# Tuning a nanobody against a DUF1653 protein

The target is a DUF1653 domain-containing protein from the Pseudomonas syringae group.

Target sequence: MQLQPGLYRHYKGPQYRVFSVARHSETEEEVVFYQALYGDFGMWVRPLSMFLESVEVDGEHVPRFALVEAEPSLFSPT

Starting nanobody: AVQLQASGGGFVQPGGSLRLSCAASGFTVSISIVNWFRQAPGKEREFVSEIIGDGGFTYYADSVKGRFTISRDNSKNTVYLQMNSLRAEDTATYYCAKARGPIPGPDNIHYWGQGTQVTVSS

Computed backbone of the complex, before any changes:
Amino acid sequence: MQLQPGLYRHYKGPQYRVFSVARHSETEEEVVFYQALYGDFGMWVRPLSMFLESVEVDGEHVPRFALVEAEPSLFSPT
Amino acid sequence: AVQLQASGGGFVQPGGSLRLSCAASGFTVSISIVNWFRQAPGKEREFVSEIIGDGGFTYYADSVKGRFTISRDNSKNTVYLQMNSLRAEDTATYYCAKARGPIPGPDNIHYWGQGTQVTVSS
């Protein structure tokens, strides 16, 4: 499964830049490679399934991370 | 070692105010996610507030929104909880806690501090 690279917002406010989805070489689990856009701007990975979750806020289902601005992939096969 | 020490609890009348402190060591609060939780006797521990990273993002439980304010002082590596308009139902042991990683949420706590007692009574 692929994920649109770009700027995402967590429903609690902080933002993250998604670069790509990769597979863990030992487990083959898909992970999202992303940067936290606060603090030390650290680089992290998170399971794709956890990134795509919806949550319930004030009785409504919202995405945990919502796309704010799409960006081109840095990792074009061409 | 990661440690969180909550302090500043006490006895206060309804409508009063207290400020709790959470002194952290072994990690940097300005790049972390820190939470306040509370637990009244005979009840489950409940989320109170969350501060994310360098202080631009805060989140509150509905029961305390508008009365409590989470903040931090990076020079002291300390997180605060200002509690105003206190009510009897705010009586609890208050804990601060450090989340794992950069994603907010109440179910990702990595380290818990020792608690401080807040008692709101006439």

The site spans target strands (H10, G13, P14, Y16, Y34, A36, W44, R46, F65), loops (Y11, K12, Y38, G39, D40, R64) and helical M50. The nanobody meets it with I31 in CDR1, E50, I52, F57 and Y59 in CDR2, and P102, I103 and P104 in CDR3.

Numbering is sequential along each chain, and residues are the binder's unless marked as the target's. All structures and outcomes are computed, and none has been checked by experiment.

## 1. T58I/P106E/D107E

T58 in CDR2 and D107 in CDR3 make no lasting contact, while P106 grazes target K12. Could these substitutions tighten the modelled hold?

Prediction: Yes, a much tighter hold, and this mutant becomes the current lead. E107 forms a salt bridge with target R64, while I58 and E106 have no steady partner. Glutamate's longer reach may help, though no substitution is tested alone.

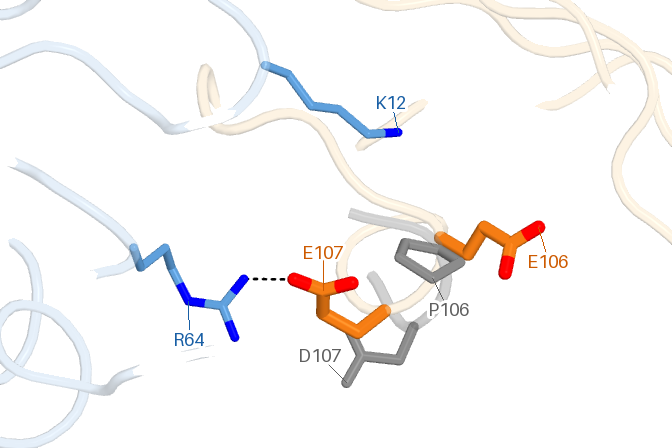
D107E and P106E near target K12 and R64, with old side chains gray, new ones orange and target residues blue. Throughout, dashed lines are the polar contacts of just the one model drawn; the discussion ignores those that don't recur across predictions.

## 2. I31T/F57Y/I103T

I31 rests against target G39 and D40, F57 against target G13 and P14, and I103 among target Y16, Y34, R46 and F65. Is predicted binding up, down or flat?

Prediction: Sharply down. T31 and Y57 preserve their packing, and Y57 adds a hydrogen bond to the target G13 backbone. T103 hydrogen-bonds to target R46 but loses the aromatic contacts, probably the main cost.

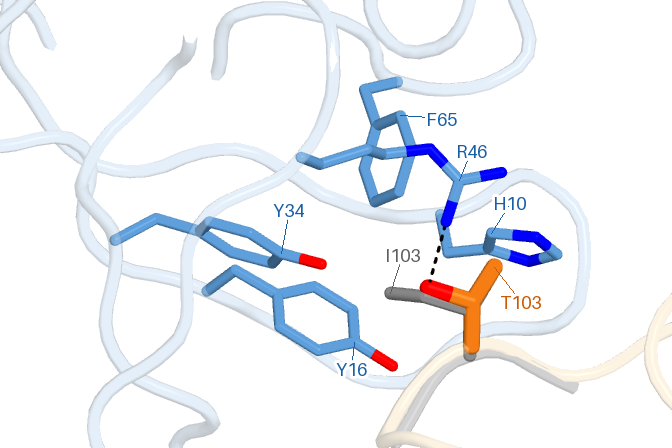
I103T with target Y16, Y34, R46 and F65.

## 3. E50Y/G105Y

E50 forms a salt bridge with target K12, which G105 in CDR3 only brushes. What's the verdict?

Prediction: Unfavourable, with far weaker binding. Y50 lies against target K12 and Y105 against target R64, but the E50 and E107 salt bridges disappear. Aromatic packing seems a poor replacement for charge pairing here.

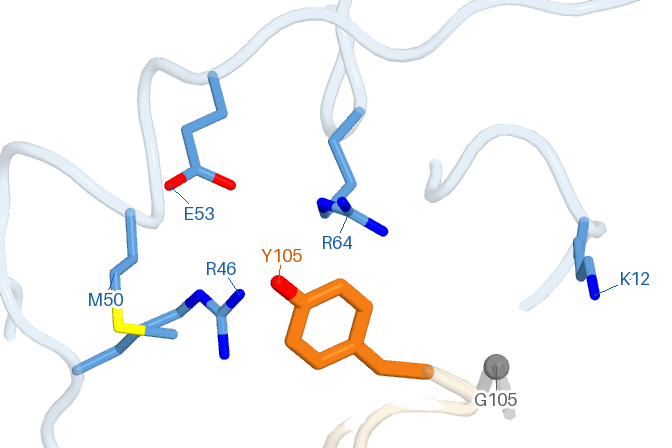
G105Y near target K12, R46 and R64.

## 4. Y59Q/G101M

Y59 leans on target K12 and hydrogen-bonds to its backbone; G101 in CDR3 skims target W44. Would this mutant be expected to mature affinity?

Prediction: No, it erodes affinity severely. No reliable binding pose emerges, so lost ring packing and crowding by methionine are only possible explanations.

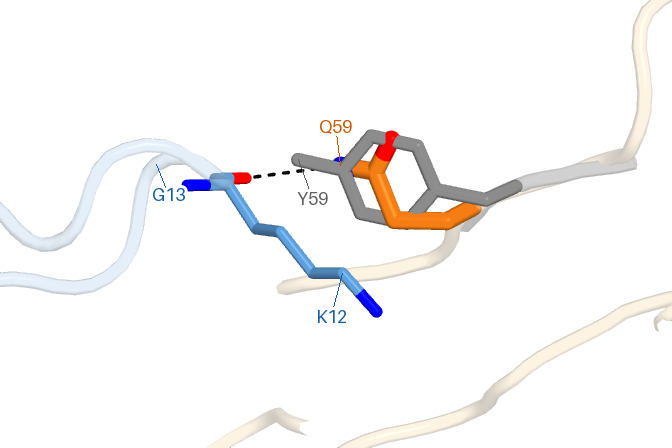
Y59Q beside target K12 and G13.

## 5. I52V/G53W

I52 contacts target P14 and Y38, and neighbouring G53 just reaches target Y38. Could this pair give a tighter modelled hold?

Prediction: No, a looser hold. W53 meets target Y16, A36, Y38 and G39, and E106 pairs with target R46 and R64. However, V52 disengages, I31 leaves target D40, and E107 loses its salt bridge. Accommodating tryptophan may shift the interface.

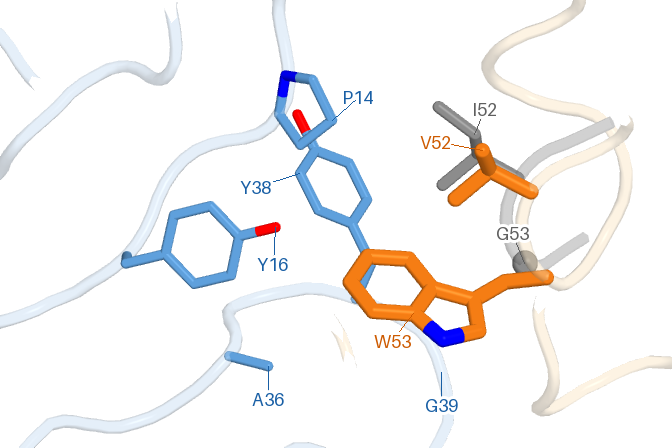
G53W and I52V with target P14, Y16, A36, Y38 and G39.

## 6. G53Y/P102I

G53 grazes target Y38. P102 nestles among target Y34, A36, Y38 and W44, its backbone hydrogen-bonded to target Y16 and Y38. Does computed binding rise, fall or stay flat?

Prediction: It falls steeply, and the binder cannot be placed with confidence. Added bulk or the loss of proline's rigidity could be responsible.

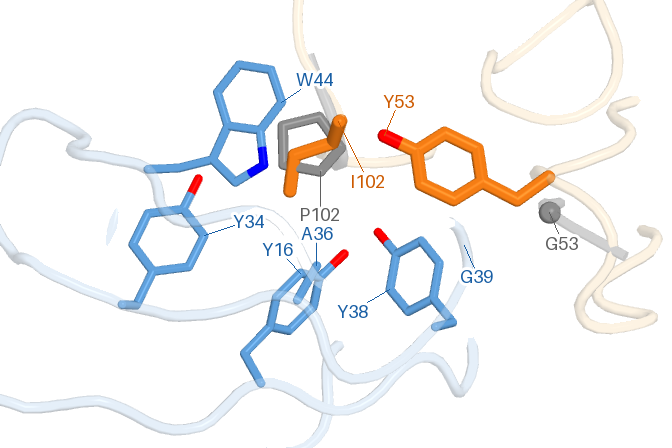
P102I and G53Y with target Y16, Y34, Y38 and W44.

## 7. R100Y/P102A

R100 in CDR3 lightly touches target W44, part of the aromatic pocket around P102. How does this mutant fare?

Prediction: Unfavourably, with much weaker binding. A102 keeps the backbone hydrogen bonds but loses target Y34 and A36. Y100 finds no stable partner, while N108 gains a hydrogen bond to target R46. Alanine plausibly underfills the pocket, though R100Y may also contribute.

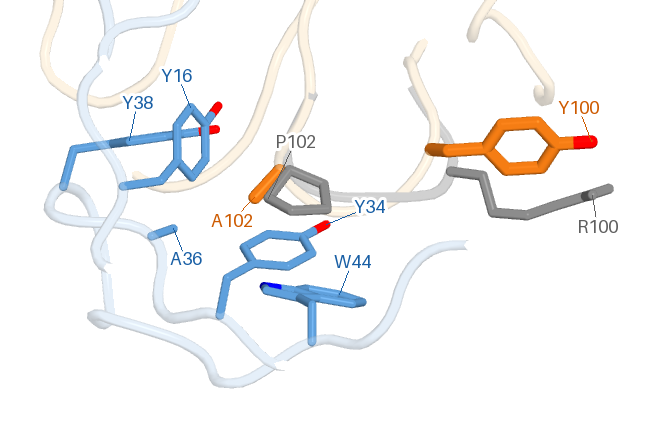
P102A and R100Y with target Y34, A36, Y38 and W44.

## 8. I31L/I52V/I103M

I31 touches target G39 and D40, I52 target P14 and Y38, and I103 target Y16, Y34, R46 and F65. Would these substitutions mature predicted affinity?

Prediction: No, affinity drops greatly, with no dependable pose. All the replacements are hydrophobic, which suggests that shape also matters.

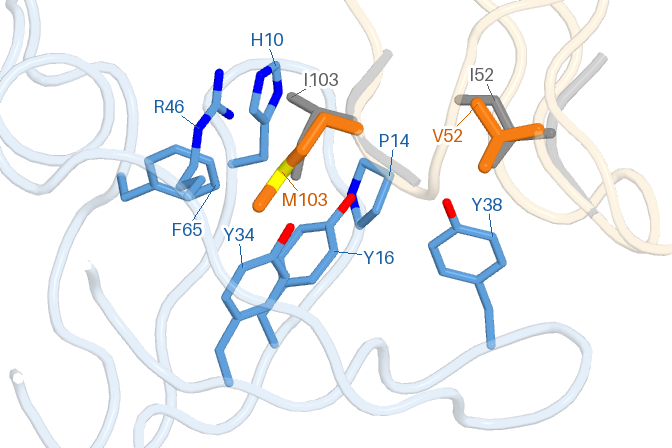
I103M and I52V with target P14, Y16, Y34, Y38 and F65.

## 9. P102Y/E107F

P102 occupies the aromatic pocket, and E107 pairs with target R64. Could aromatic replacements strengthen the modelled grip?

Prediction: No, a far looser grip. The pose is uncertain, but tyrosine may overfill the pocket, and phenylalanine cannot form a salt bridge.

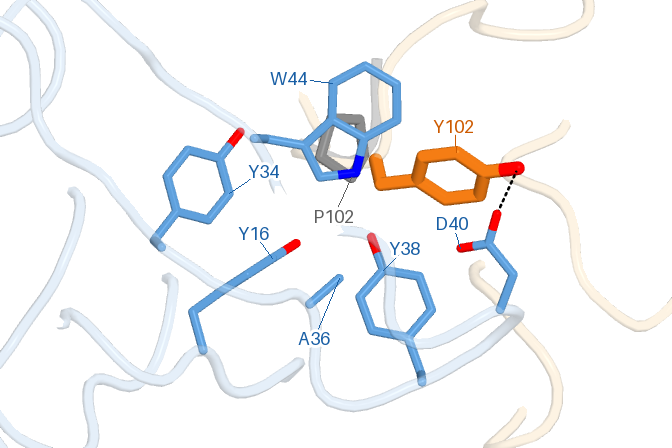
P102Y among target Y16, Y34, Y38 and W44.

## 10. P104K/G105I

P104 sits against target H10, K12 and P14, while G105 brushes target K12. Up, down or flat for expected binding?

Prediction: Far down, without a trustworthy pose. Lysine may repel target K12, and replacing a proline-glycine pair could reshape the loop.

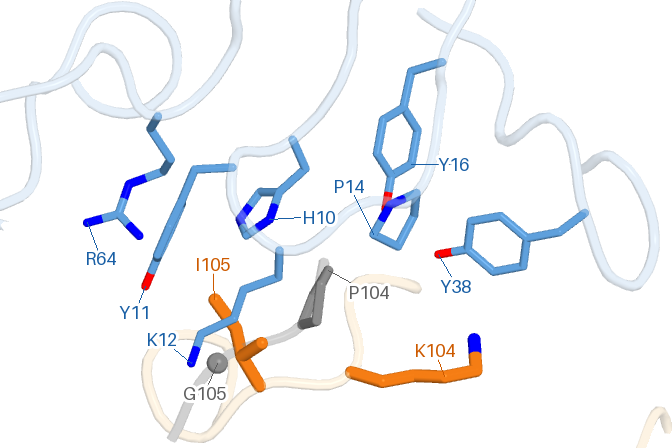
P104K and G105I near target H10, K12 and P14.

## 11. Y59K/P102T/P104N

Y59 contacts target K12, P102 fills the aromatic pocket, and P104 meets target H10, K12 and P14. What's the verdict on these polar replacements?

Prediction: Strongly unfavourable for binding. No convincing complex is found, perhaps because removing these rings sacrifices both packing and loop stiffness.

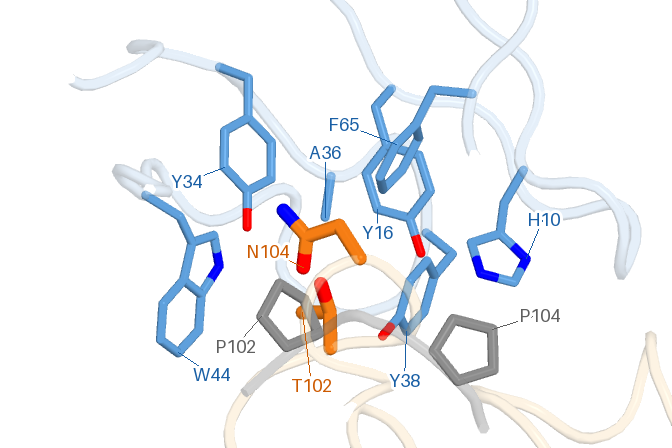
P104N and P102T, overlaid on the current lead's pose, near target H10, Y16, Y34 and W44.

## 12. I52V/F57Y

I52 lies against target P14 and Y38, and F57 covers target G13 and P14. Would this count as affinity maturation in the model?

Prediction: Yes, affinity improves, and both substitutions enter the current lead. V52 retains only target Y38, while Y57 packs as phenylalanine did. These contacts do not explain the gain.

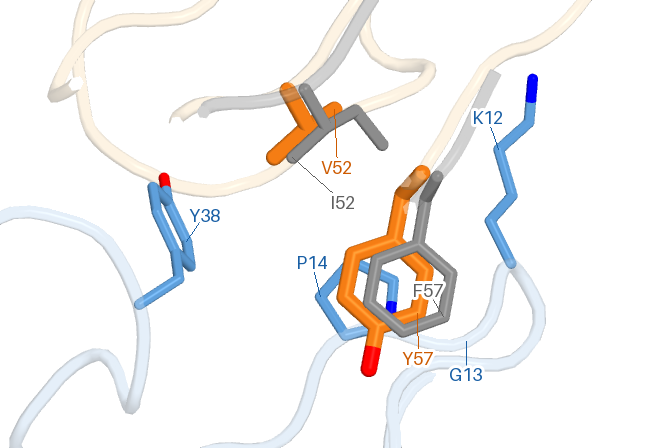
F57Y and I52V with target G13, P14 and Y38.

## 13. I33V/D54V/E106Y

I33 in CDR1 skims target Y38, and D54 in CDR2 skims target G39. In the current lead, E106 forms salt bridges with target R46 and R64. Could this mutant be expected to hold more tightly?

Prediction: No, much more loosely, and its placement is unresolved. Removing the acid beside the target arginines is a plausible cause.

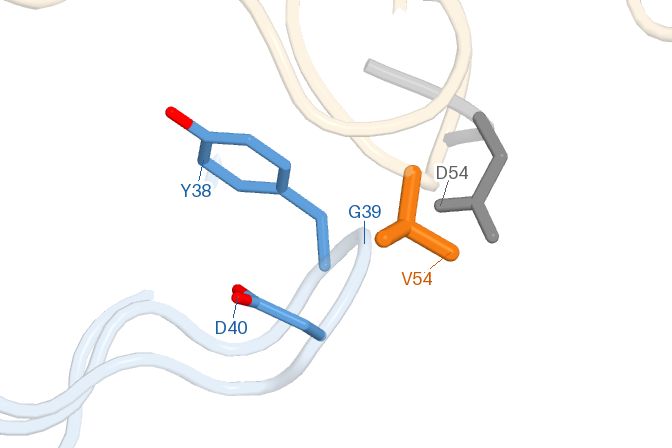
D54V, overlaid on the current lead's pose, near target Y38, G39 and D40.

## 14. Y57F/I109G

Y57 covers target G13 and P14; I109 in CDR3 has no persistent contact. Is modelled binding up, down or flat?

Prediction: Up, making this mutant the current lead. F57 keeps the same partners, G109 remains unengaged, and I103 regains packing against target Y34. Glycine may let CDR3 settle differently, but its effect cannot be separated from the reversion at 57.

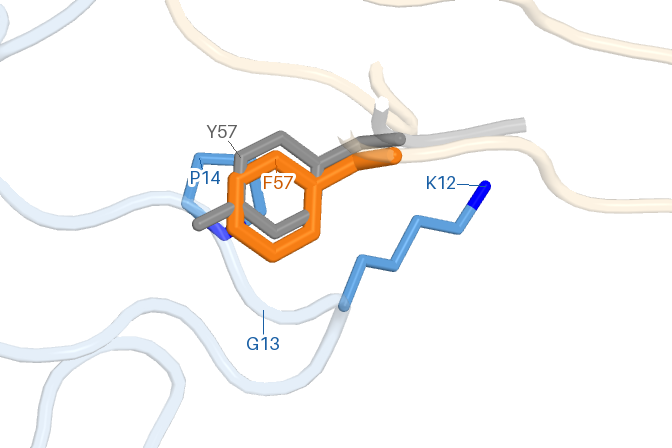
Y57F beside target K12, G13 and P14.

## 15. G53L/G101M

G53 and G101 make glancing contact with target Y38 and W44, respectively. What's the verdict on enlarging both?

Prediction: Unfavourable, with far weaker binding and no reliable pose. Every mutant replacing either glycine scores below its parent, suggesting limited room or special backbone geometry, though neither is changed alone.

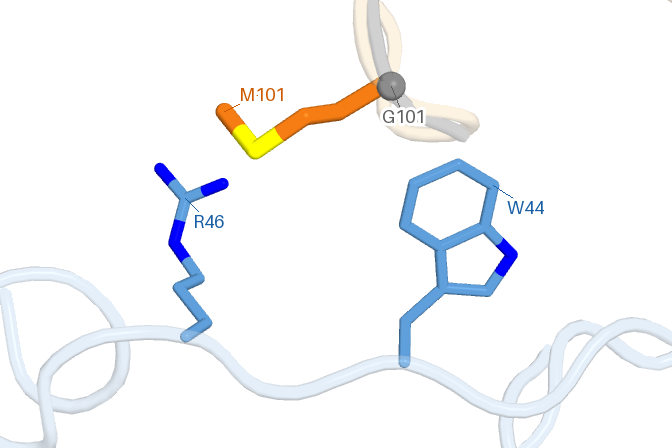
G101M near target W44 and R46.

## 16. F57L/P104H

F57 rests on target G13 and P14. P104 contacts target H10, K12 and P14, with a backbone hydrogen bond to that histidine. Would computed affinity mature?

Prediction: No, it erodes badly. H104 keeps the packing partners and hydrogen-bonds to target Y16, while I33, framework F47 and E107 gain contacts. The losses apparently outweigh these: L57 misses target G13, I31 leaves target D40, E50 loses its salt bridge, and the backbone bonds to target H10 and Y16 vanish.

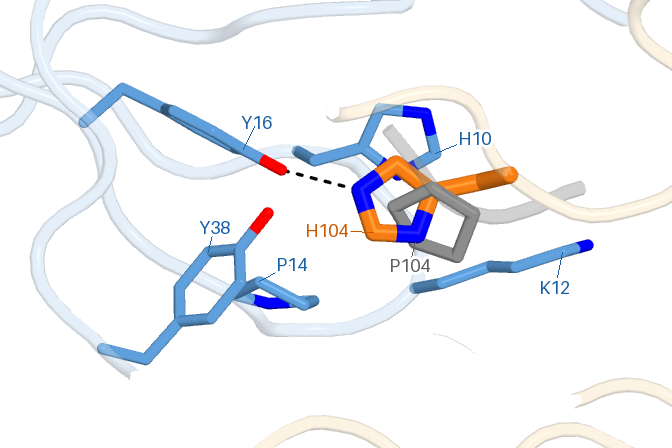
P104H with target H10, K12, P14 and Y16.

## 17. Y59E/P102S

Y59 leans on target K12, and P102 now nestles against target Y16, Y34, Y38 and W44. Could this pair tighten the predicted hold?

Prediction: No, a much looser hold. E59 touches target K12 without forming a salt bridge. S102 keeps the backbone bonds and adds a hydrogen bond to target Y34, but packs only against target W44. The polar gain probably cannot repay the lost packing.

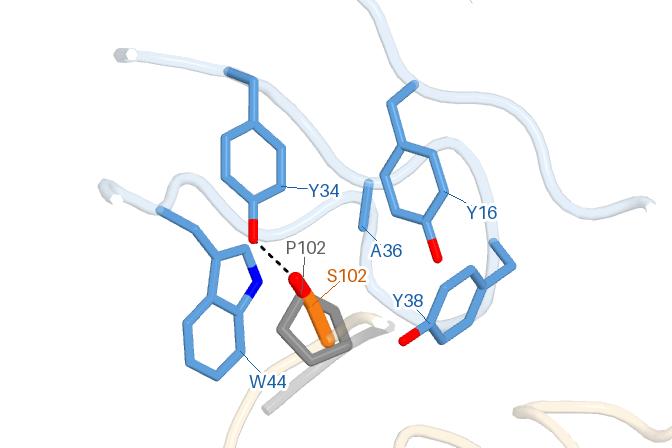
P102S among target Y16, Y34, Y38 and W44.

## 18. F57W/P102F

F57 lies over target G13 and P14, and P102 sits in the aromatic pocket. Do larger rings send expected binding up, down or neither?

Prediction: Steeply down. The bound arrangement is uncertain, so crowding is only a guess.

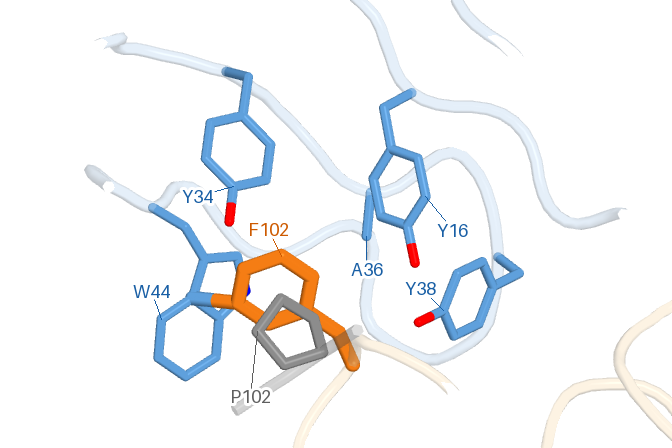
P102F among target Y16, Y34, Y38 and W44.

## What the target wants

Mutant 14 is the best overall, carrying I52V/T58I/P106E/D107E/I109G. Its interface is confidently modelled, and it is predicted to bind far better than the start.

Final sequence: AVQLQASGGGFVQPGGSLRLSCAASGFTVSISIVNWFRQAPGKEREFVSEIVGDGGFIYYADSVKGRFTISRDNSKNTVYLQMNSLRAEDTATYYCAKARGPIPGEENGHYWGQGTQVTVSS

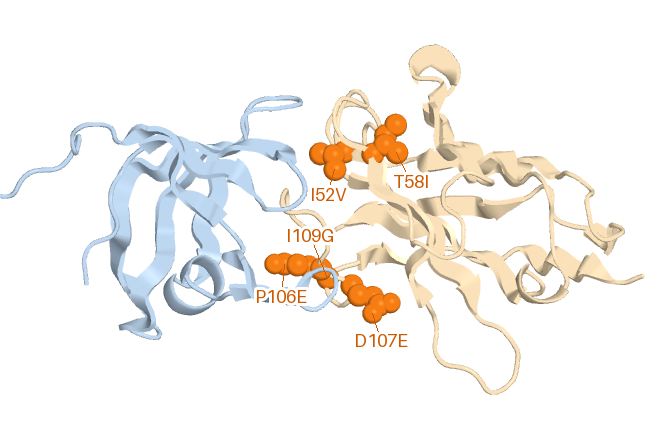
The final complex, with the target pale blue, the binder pale orange and side chains that differ from the start as orange spheres.

The predictions favour a compact, nonpolar P102, I103 and P104 segment against the target's aromatic surface, with backbone hydrogen bonds to target H10, Y16 and Y38. Every mutant altering this segment is predicted to bind much worse, although each carries other substitutions too.

Around that core, they favour acids facing basic residues: E50 at target K12, and CDR3 glutamates near target R46 and R64, where E106 makes the final salt bridges. I31 and V52 supply aliphatic packing along target residues 38 to 40, phenylalanine or tyrosine at 57 covers target G13 and P14, and Y59 lies against target K12.

They disfavour bulk at G53, G101 and G105, exchanging paired acids for aromatics, and trading core packing for extra hydrogen bonds.